Q: The target is the Mth938 domain-containing protein from Didymodactylos carnosus.

Target sequence: MDENADVRKKSPKINSISWGHMDVDGIGKGKDFKLYPGGASEWDWNVSNTKHTPGIQLMDVEELIRHESEYIVLSKGMKNQLEISKEVREHLENVKGSSSIKEYYIKTTEEAVEIYNKLANGNKRVGALIHSTC

Starting antibody Fv, numbered sequentially along each chain: VH: QVQLVQSGAEVRKPGASVKVSCKASGDTSTSYGISWVRQAPGQGLEWMGGIALRSGKTNYAQAFQGRVTITANESTSTAYMELSSLRSEDTAIYYCARRNLFFLLLDYWGAGTLVTVSS VL: DIQMTQSPSTLSASIGDRVTITCRASEGIYSILAWYQQKPGKAPKLLIYKASSLESGAPSRFSGSGSGTDFTLTISSLQPDDFATYYCQQAYRLPLTFGGGTKLEIK

Predicted complex (target, then binder):
């Protein structure tokens, strides 16, 4: 089987974002989302025991990679209160050269949504963790 | 059930090359890598290198840089390891293992391929 | 490269014993460490990941602990099936490196 045997799944567009509210095209509405090629799901912080401090967990990011994301967008919340620990940042950097990750971004939620949508509209395999409150 | 099936045992003379294959089945995702780990008789485990199936990115341990070439065919979920300029100390069991691309752990292993280098 | 030092290299123990194997990294790797079990003539098998998380299907008598540079694998009550060689592996960055192994033998 030649190239393109894999399914070219599209990352869903984020239609709107405001405090505590996010609308993901073809998926639905919620507060926090994991988005990736082929879909999105609500990001339940209890599953990974995610808190604002120390922040995003390794398990949260690994899920994006499991869904074949090549670009990773991590939001820090609307008010920069969601942390990303030194461990997670260092590990992302360490694995970038040995994985399918092409680039990652750590931004405020508004900037993260803009970058995510730009990549998704450009048909990039982009995954994101988007937190719509603090 | 993820399974890694390796090609059969090989016998080579010093100076030759050997190419071992590893086919993954039971998981159709390409979000994993394949690593190669060898174990000489009575010795420990030595990581040689690996490849991420989707991106084709390769990484090699310094000891094998220049002698090992790892390739893959994503559509068949098959990886290959070629070791050149063989010496008697390359006699070992060569394992392939599926590498989680984020946690870098080796969660499934092939049964190993014995490569014997003798004159 | 991150050097992994494992001790002891050989350990003799009896069925029912509590066994502890240690592993030290040459630099901090947080908790990004795996343990493997290898029985004679078989491929290694993942036992513990993230220093302390037990792989699915592994017996509950196995536990892992540690962070930073110092890590421990513990078998709470040794069973006949546990006589094997154990390897730690740092999974923090490439190249992947293993400890030298601990051969656990019947006393």
């Amino acid at each position: 089987m030649d190239e393109n045997a894999d399914v070219r799944k599209k990352s869903p567009k984020i239609n709107s974002i405001s405090w505590g509210h996010m609308d993901v095209d073809g998926i639905g509405k919620g507060k926090d989302f994991k988005l990736y090629p082929g879909g999105a799901s609500e990001w339940d912080w209890n599953v990974s025991n995610t808190k604002h401090t120390p922040g995003i967990q390794l398990m949260d990011v690994e899920e994006l990679i499991r869904h074949e994301s090549e670009y990773i967008v991590l939001s820090k919340g609307m008010k920069n209160q969601l942390e990303i620990s030194k461990e997670v940042r260092e590990h992302l950097e360490n694995v970038k050269g040995s994985s399918s990750i092409k680039e990652y971004y750590i931004k405020t939620t508004e900037e993260a949504v803009e970058i995510y949508n730009k990549l998704a509209n450009g048909n990039k395999r982009v995954g994101a963790l988007i937190h719509s409150t603090c | 059930q993820v399974q890694l099936v390796q090609s059969g045992a090989e016998v080579r003379k010093p100076g030759a090359s050997v190419k071992v294959s590893c086919k993954a089945s039971g998981d159709t995702s390409t979000s994993y890598g394949i690593s190669w780990v060898r174990q000489a008789p009575g010795q420990g485990l030595e990581w040689m290198g690996g490849i991420a199936l989707r991106s084709g990115k390769t990484n090699y341990a310094q000891a094998f840089q220049g002698r090992v070439t790892i390739t893959a065919n994503e559509s068949t979920s098959t990886a290959y390891m070629e070791l050149s300029s063989l010496r008697s100390e390359d006699t070992a069991i060569y394992y392939c293992a599926r590498r989680n691309l984020f946690f870098l752990l080796l969660d499934y292993w092939g049964a190993g391929t014995l490569v014997t280098v003798s004159s | 490269d991150i050097q992994m030092t494992q001790s002891p290299s050989t350990l003799s123990a009896s069925i029912g014993d509590r066994v502890t194997i240690t592993c030290r990294a040459s630099e901090g790797i947080y908790s990004i460490l795996a343990w493997y079990q290898q029985k004679p003539g078989k491929a290694p098998k993942l036992l513990i990941y993230k220093a302390s998380s037990l792989e699915s299907g592994a017996p509950s008598r196995f536990s892992g602990s540690g962070s930073g540079t110092d890590f421990t694998l513990t078998i709470s009550s040794l069973q006949p099936d546990d006589f094997a060689t154990y390897y730690c592996q740092q999974a923090y960055r490439l190249p992947l490196t293993f400890g030298g192994g601990t051969k656990l033998e019947i006393k």

A: Every structure and binding outcome here is a prediction from computed models of the complex, not a measurement.

Q: The first variant combines heavy-chain p.Ser29Arg and p.Phe102Gln. What do the old residues touch, and what happens?

A: Ser29, in CDR-H1, grazes target Arg66 and Glu68. Phe102, in CDR-H3, nestles among the target's helical residues Leu58, Val61, Glu62, Ile65, His91, Leu92 and Val95, with a backbone hydrogen bond to His91. The calculation strongly disfavors the pair and finds no reliable pose. Removing the ring from a largely hydrophobic pocket is a plausible cause, though Arg29 may contribute. The starting sequence remains the working design.

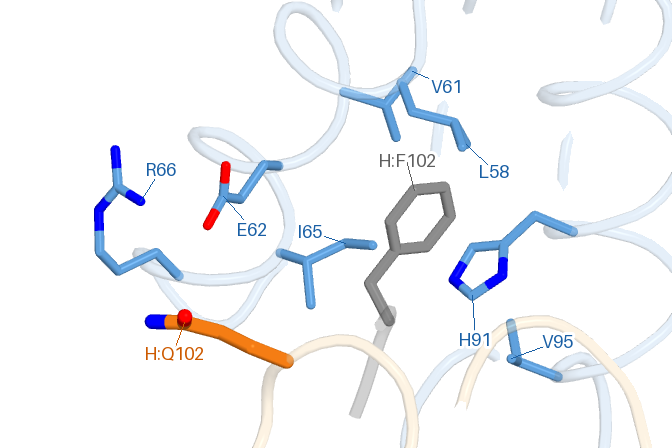
Heavy-chain p.Phe102Gln near target Leu58, Val61, Ile65 and His91, with the old side chain gray, the new one orange and target residues blue. Throughout, dashed lines are the polar contacts of just the one model drawn; the text goes by what most predictions agree on, which may be fewer bonds.

Q: What about heavy-chain p.Leu101Ile with light-chain p.Ile32Leu?

A: Leu101 rests on target Ser99, and Ile32, in CDR-L1, on target His91. This variant is favored and becomes the working design. Both positions keep their partners, while Ile101 adds target Ile65 and Leu32 adds target Leu58. Heavy-chain Asn100 loses its hydrogen bond to target Glu62. The altered branching probably fits the hydrophobic surface better, but neither mutation can be credited alone.

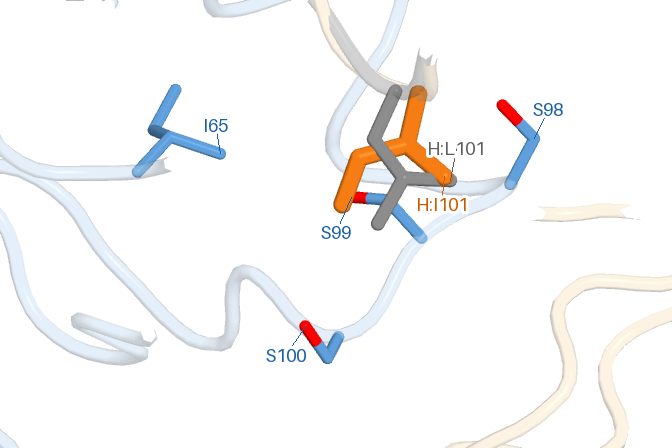
Heavy-chain p.Leu101Ile beside target Ile65, Ser98, Ser99 and Ser100.

Q: How do heavy-chain p.Ser55Thr and p.Phe102Met fare?

A: Ser55, in CDR-H2, hydrogen-bonds to the backbone of target Ser99, and Phe102 fills its pocket. Together the mutations are disfavored, so the working design stands. Thr55 trades the hydrogen bond for packing on target Ser100. Met102 reaches the same residues as the ring, so the cost may lie in the lost bond or in a flexible side chain fitting less snugly.

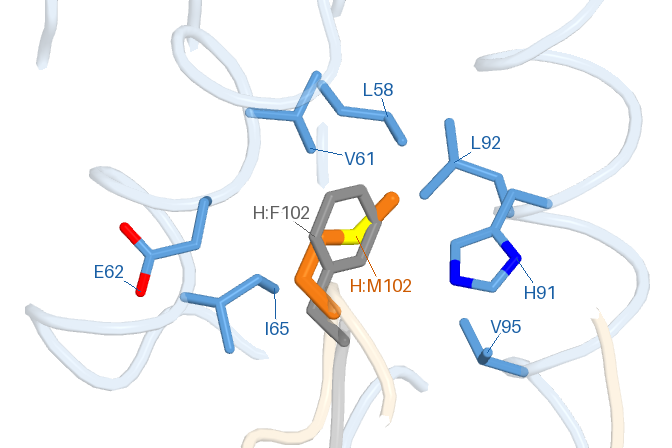
Heavy-chain p.Phe102Met among target Leu58, Val61, Glu62, Ile65, His91, Leu92 and Val95.

Q: Light-chain Ala91, in CDR-L3, only brushes target His91. What does p.Ala91Gly do?

A: The calculation is essentially indifferent, and the mutation is not kept. Gly91 brushes the same histidine, suggesting that the methyl group adds little here.

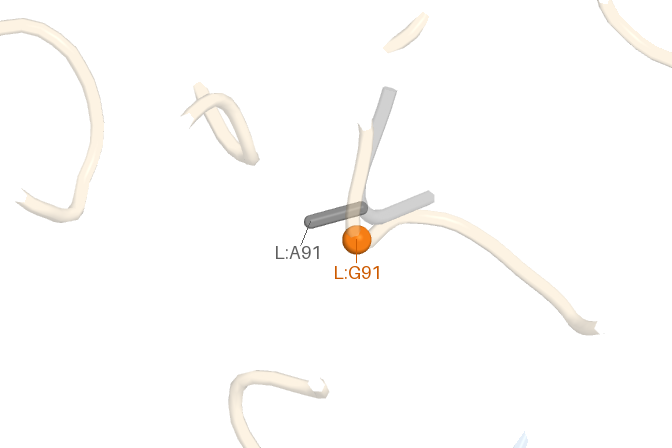
Light-chain p.Ala91Gly, with no target residue close enough to be drawn.

Q: And heavy-chain p.Ala52Ser with p.Ile101Leu?

A: Both old residues lean on target Ser99, and Ile101 also meets target Ile65. The result is about even, leaving the working design unchanged. Ser52 and Leu101 both contact Ser99, but the Ile65 contact goes. Heavy-chain Asn100 regains its bond to target Glu62, while heavy-chain Arg54 loses a salt bridge to target Glu70. These shifts may offset one another.

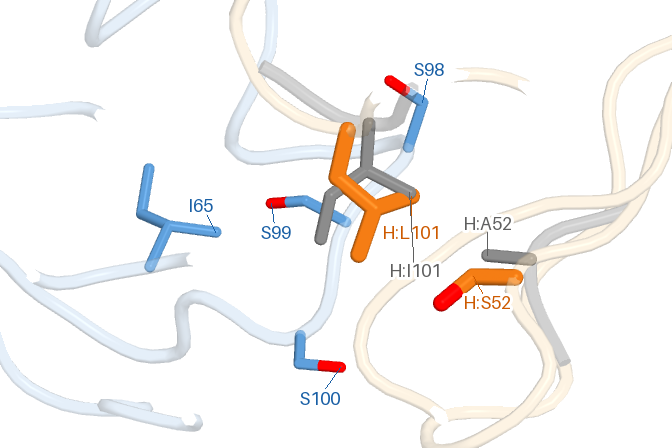
Heavy-chain p.Ile101Leu and p.Ala52Ser near target Ile65, Ser98, Ser99 and Ser100.

Q: Heavy-chain Arg99, in CDR-H3, makes only glancing contact with target Ser98 in the working design. What comes of p.Arg99Leu?

A: It is favored by the calculation and carried forward. Leu99 has no persistent target contact, so the benefit appears indirect. Heavy-chain Asn100 bonds to target Glu62 and Phe102 regains target Val95, although the light chain loses contacts with target Leu58 and Glu87. Replacing a long, charged side chain may help the loop settle.

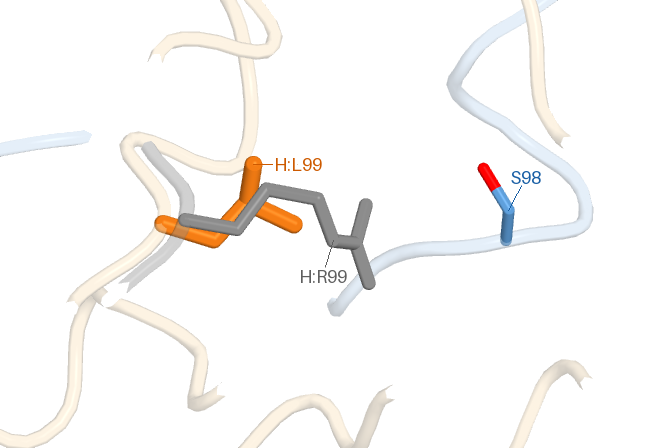
Heavy-chain p.Arg99Leu near target Ser98.

Q: What happens with heavy-chain p.Phe102Glu alone?

A: The ring lies against target Leu58, Val61, Glu62, Ile65, His91 and Val95. Glutamate is heavily disfavored and is discarded. No dependable pose emerges, probably because burying a negative charge among hydrophobic residues, next to Glu62, is costly.

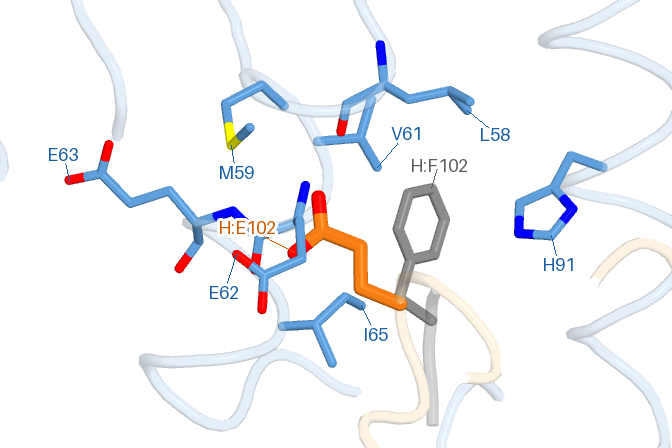
Heavy-chain p.Phe102Glu laid onto the earlier pose, near target Leu58, Val61, Glu62, Ile65 and His91.

Q: And the opposite charge in that pocket, heavy-chain p.Phe102Arg?

A: The calculation disfavors it by a wide margin too, so Phe102 stays. Again the complex has no trustworthy pose. Arginine could in principle pair with target Glu62, but the pocket seems to accept neither charge.

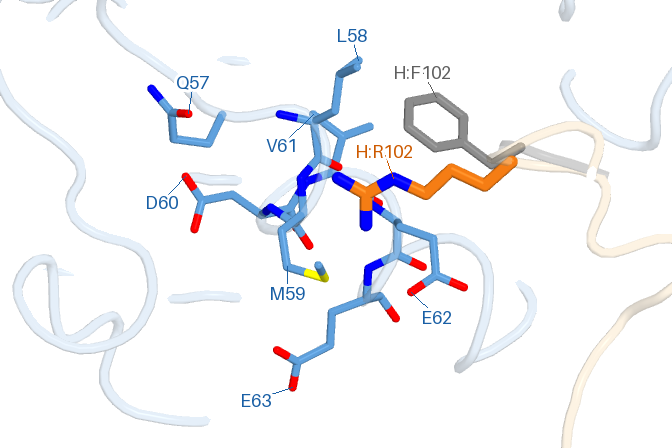
Heavy-chain p.Phe102Arg laid onto the earlier pose, near target Leu58, Met59, Val61 and Glu62.

Q: Heavy-chain Asn100 hydrogen-bonds to target Glu62. How does p.Asn100Glu compare?

A: It is disfavored, and the asparagine stays. Glu100 makes no lasting target contact, and neighboring Phe102 loses target Val95. An amide can donate a hydrogen bond to Glu62, whereas a carboxylate likely repels it.

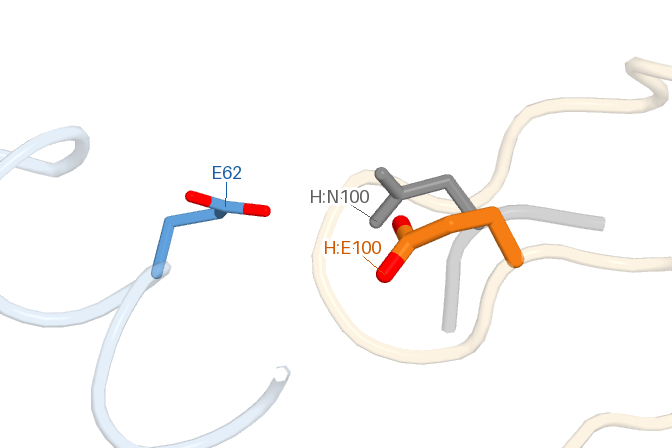
Heavy-chain p.Asn100Glu beside target Glu62.

Q: Next are heavy-chain p.Thr30Pro and p.Leu104Ile. What is the outcome?

A: Thr30 skims target Glu68, while Leu104 covers target His91 and Val95. The calculation disfavors this combination, and it is set aside. Pro30 packs against Glu68, but Ile104 holds only Val95. In CDR-H2, Ala52 and Arg54 also lose packing. Either proline's rigidity or isoleucine's different shape could be responsible.

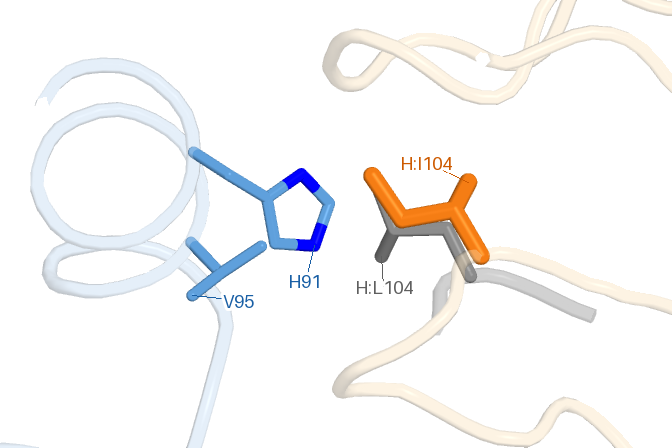
Heavy-chain p.Leu104Ile beside target His91 and Val95.

Q: What of heavy-chain p.Phe102Ser with light-chain p.Leu94Met?

A: Phe102 occupies the helical pocket, and Leu94 sits against target Ser98. This variant is disfavored and goes no further. Ser102 keeps the backbone bond to target His91 but packs only on target Glu62, and Met94 scarcely reaches Ser98. A small serine evidently allows a pose, but the vacated pocket probably costs more than new hydrogen bonds elsewhere repay. Met94 may share the blame.

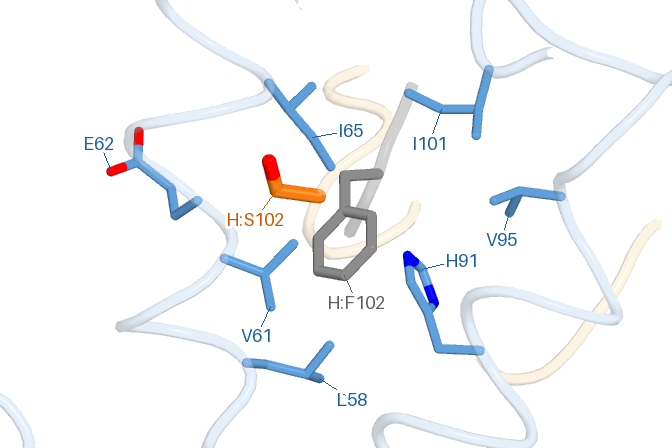
Heavy-chain p.Phe102Ser among target Leu58, Val61, Glu62, Ile65, His91 and Val95.

Q: Suppose heavy-chain p.Ser29Asp accompanies p.Phe102Met?

A: Ser29 lies at the fringe, near target Arg66 and Glu68, and Phe102 spans the pocket. The pair comes out disfavored, so nothing is adopted. Asp29 only grazes Arg66, with no salt bridge. Met102 retains target Val61, Glu62, Val95 and the backbone bond, but no longer packs on target Leu58, Ile65 or His91. This again hints that methionine is an imperfect substitute, though it never appears alone.

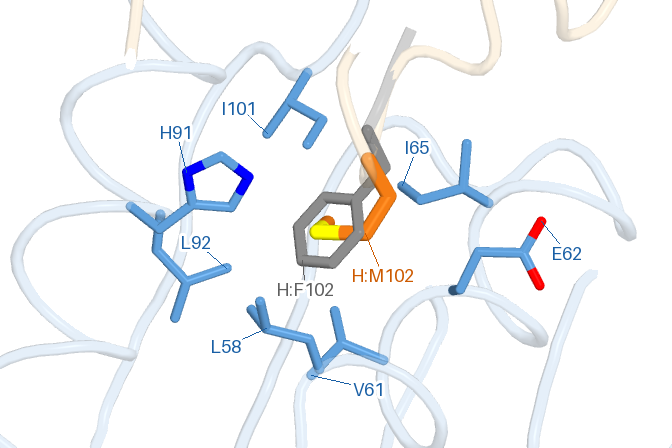
Heavy-chain p.Phe102Met near target Leu58, Val61, Glu62, Ile65 and His91.

Q: How about heavy-chain p.Ala52Thr with p.Phe102Leu?

A: Ala52 is tucked against target Ser99, and Phe102 has its usual pocket contacts. The calculation disfavors the variant, and both original residues remain. Thr52 only brushes target Ser98, Ser99 and Ser100. Leu102 keeps target Leu58, Val61, Glu62 and the backbone bond, but gives up packing on target Ile65, His91 and Val95. Leucine may be too short to span the pocket, although the threonine could also matter.

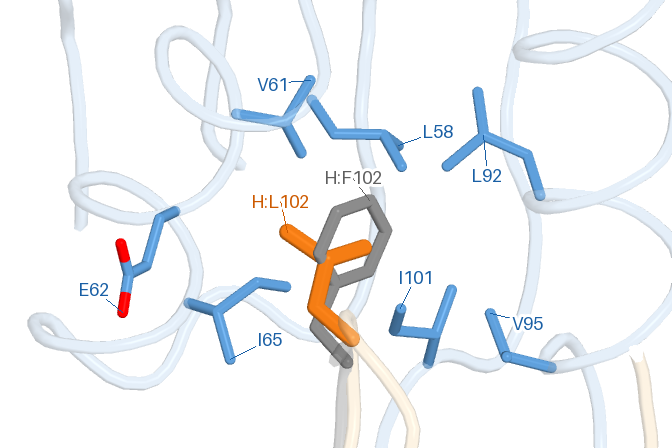
Heavy-chain p.Phe102Leu near target Leu58, Val61, Glu62, Ile65 and Val95.

Q: Light-chain Tyr30 lies on target Glu87 and Glu90, hydrogen-bonding to the latter. What does p.Tyr30Lys give?

A: It is strongly disfavored and dropped. The antibody takes a different pose, with Lys30 bonding to the backbones of target Glu93 and Lys96 and packing on target Asn94. Lysine might seem suited to glutamates, but tyrosine's flat ring and hydroxyl apparently help hold the original orientation.

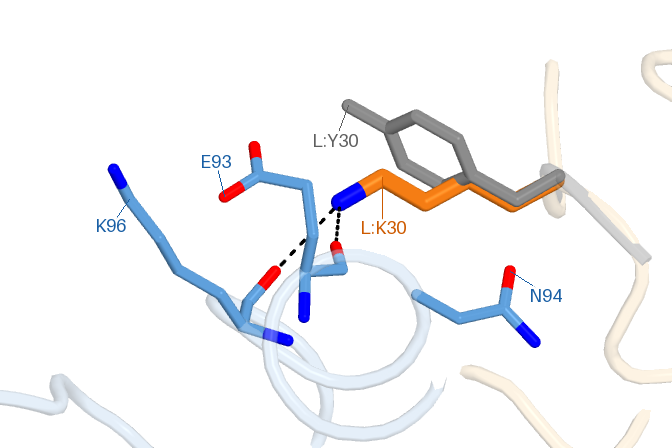
Light-chain p.Tyr30Lys near target Glu93, Asn94 and Lys96, with the old binder laid onto the new pose.

Q: What follows from heavy-chain p.Phe103Leu with light-chain p.Ala91Gly?

A: Phe103 contacts target Leu58, Met59 and Glu62, while Ala91 lightly touches target His91. The calculation favors the pair, which enters the working design. Leu103 keeps Met59 and Glu62, and Gly91 stays marginal. Light-chain Leu32 takes up Leu58, and light-chain Tyr30 and Ser31 gain contacts with target Lys86 and Glu87, respectively. The smaller side chains may let CDR-L1 approach more closely. Gly91 alone was neutral in an earlier background, which points toward Leu103 without excluding a joint effect.

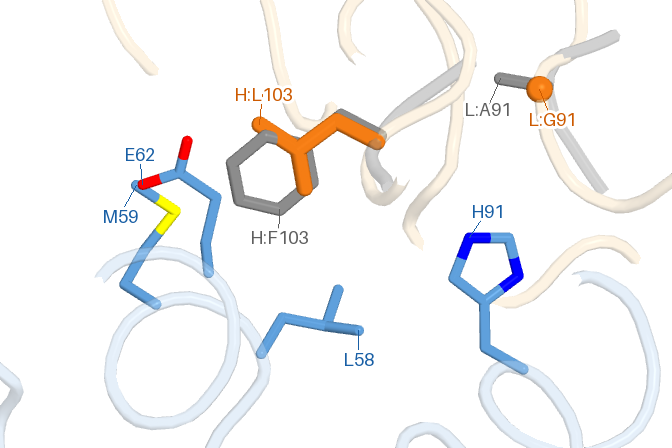
Heavy-chain p.Phe103Leu and light-chain p.Ala91Gly near target Leu58, Met59, Glu62 and His91.

Q: And heavy-chain p.Ser55Ile with p.Ile101Leu?

A: Ser55 now only skirts target Ser99 and Ser100, while Ile101 packs on both and on target Ile65. These mutations are disfavored and not retained. Ile55 packs on Ser100, Leu101 keeps only Ser99, and heavy-chain Ala52 loses its hold on Ser99. Since Leu101 was tolerated alongside Ser52, a bulky residue at 55 is a reasonable suspect, though it is not isolated.

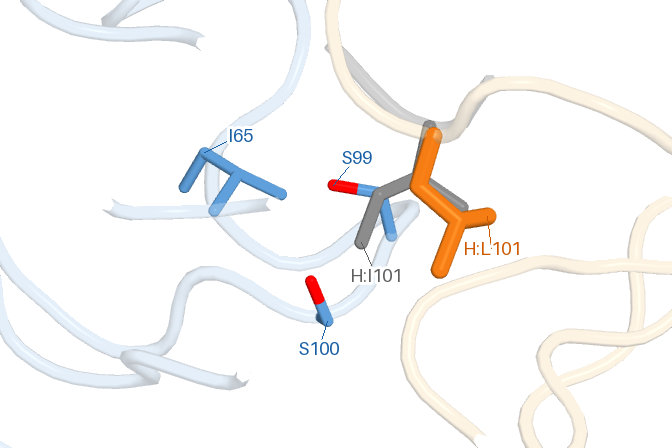
Heavy-chain p.Ile101Leu beside target Ile65, Ser99 and Ser100.

Q: Which design is best overall?

A: It carries heavy-chain p.Arg99Leu, p.Leu101Ile and p.Phe103Leu with light-chain p.Ile32Leu and p.Ala91Gly. The calculation strongly favors it over the start, and its modeled interface is confident.

Final sequence: VH: QVQLVQSGAEVRKPGASVKVSCKASGDTSTSYGISWVRQAPGQGLEWMGGIALRSGKTNYAQAFQGRVTITANESTSTAYMELSSLRSEDTAIYYCARLNIFLLLLDYWGAGTLVTVSS VL: DIQMTQSPSTLSASIGDRVTITCRASEGIYSLLAWYQQKPGKAPKLLIYKASSLESGAPSRFSGSGSGTDFTLTISSLQPDDFATYYCQQGYRLPLTFGGGTKLEIK

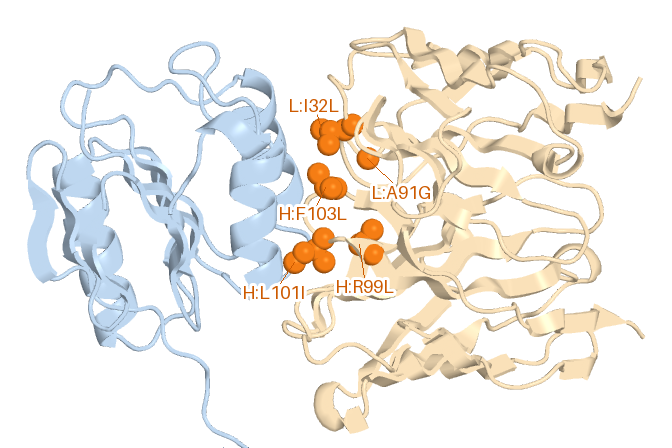
The whole final complex, with the target pale blue, the binder pale orange and side chains that differ from the start as orange spheres.

Q: What does this target want from a binder?

A: Above all, the predictions favor an aromatic ring at heavy-chain 102, filling the pocket around target Leu58, Val61, Ile65, His91, Leu92 and Val95. Around it they favor aliphatic residues: heavy-chain Ile101 toward target Ile65, Leu103 on target Met59, Leu104 on target His91 and Val95, and light-chain Leu32 on target Leu58. Behind these contacts, leucine is preferred to arginine at heavy-chain 99.

The acidic rim is met by hydrogen-bond donors: heavy-chain Asn100 for target Glu62, and light-chain Tyr30 and Tyr92 for target Glu90. Heavy-chain Arg54 forms salt bridges with target Glu68 and Glu70, despite lying near target Arg125.

The predictions argue against either charge at heavy-chain 102, glutamate at heavy-chain 100 and lysine at light-chain 30. Less certainly, because the evidence comes from paired mutations, they also discourage smaller side chains at heavy-chain 102 and branched ones at heavy-chain 52 and 55, beside the target's serine-rich loop.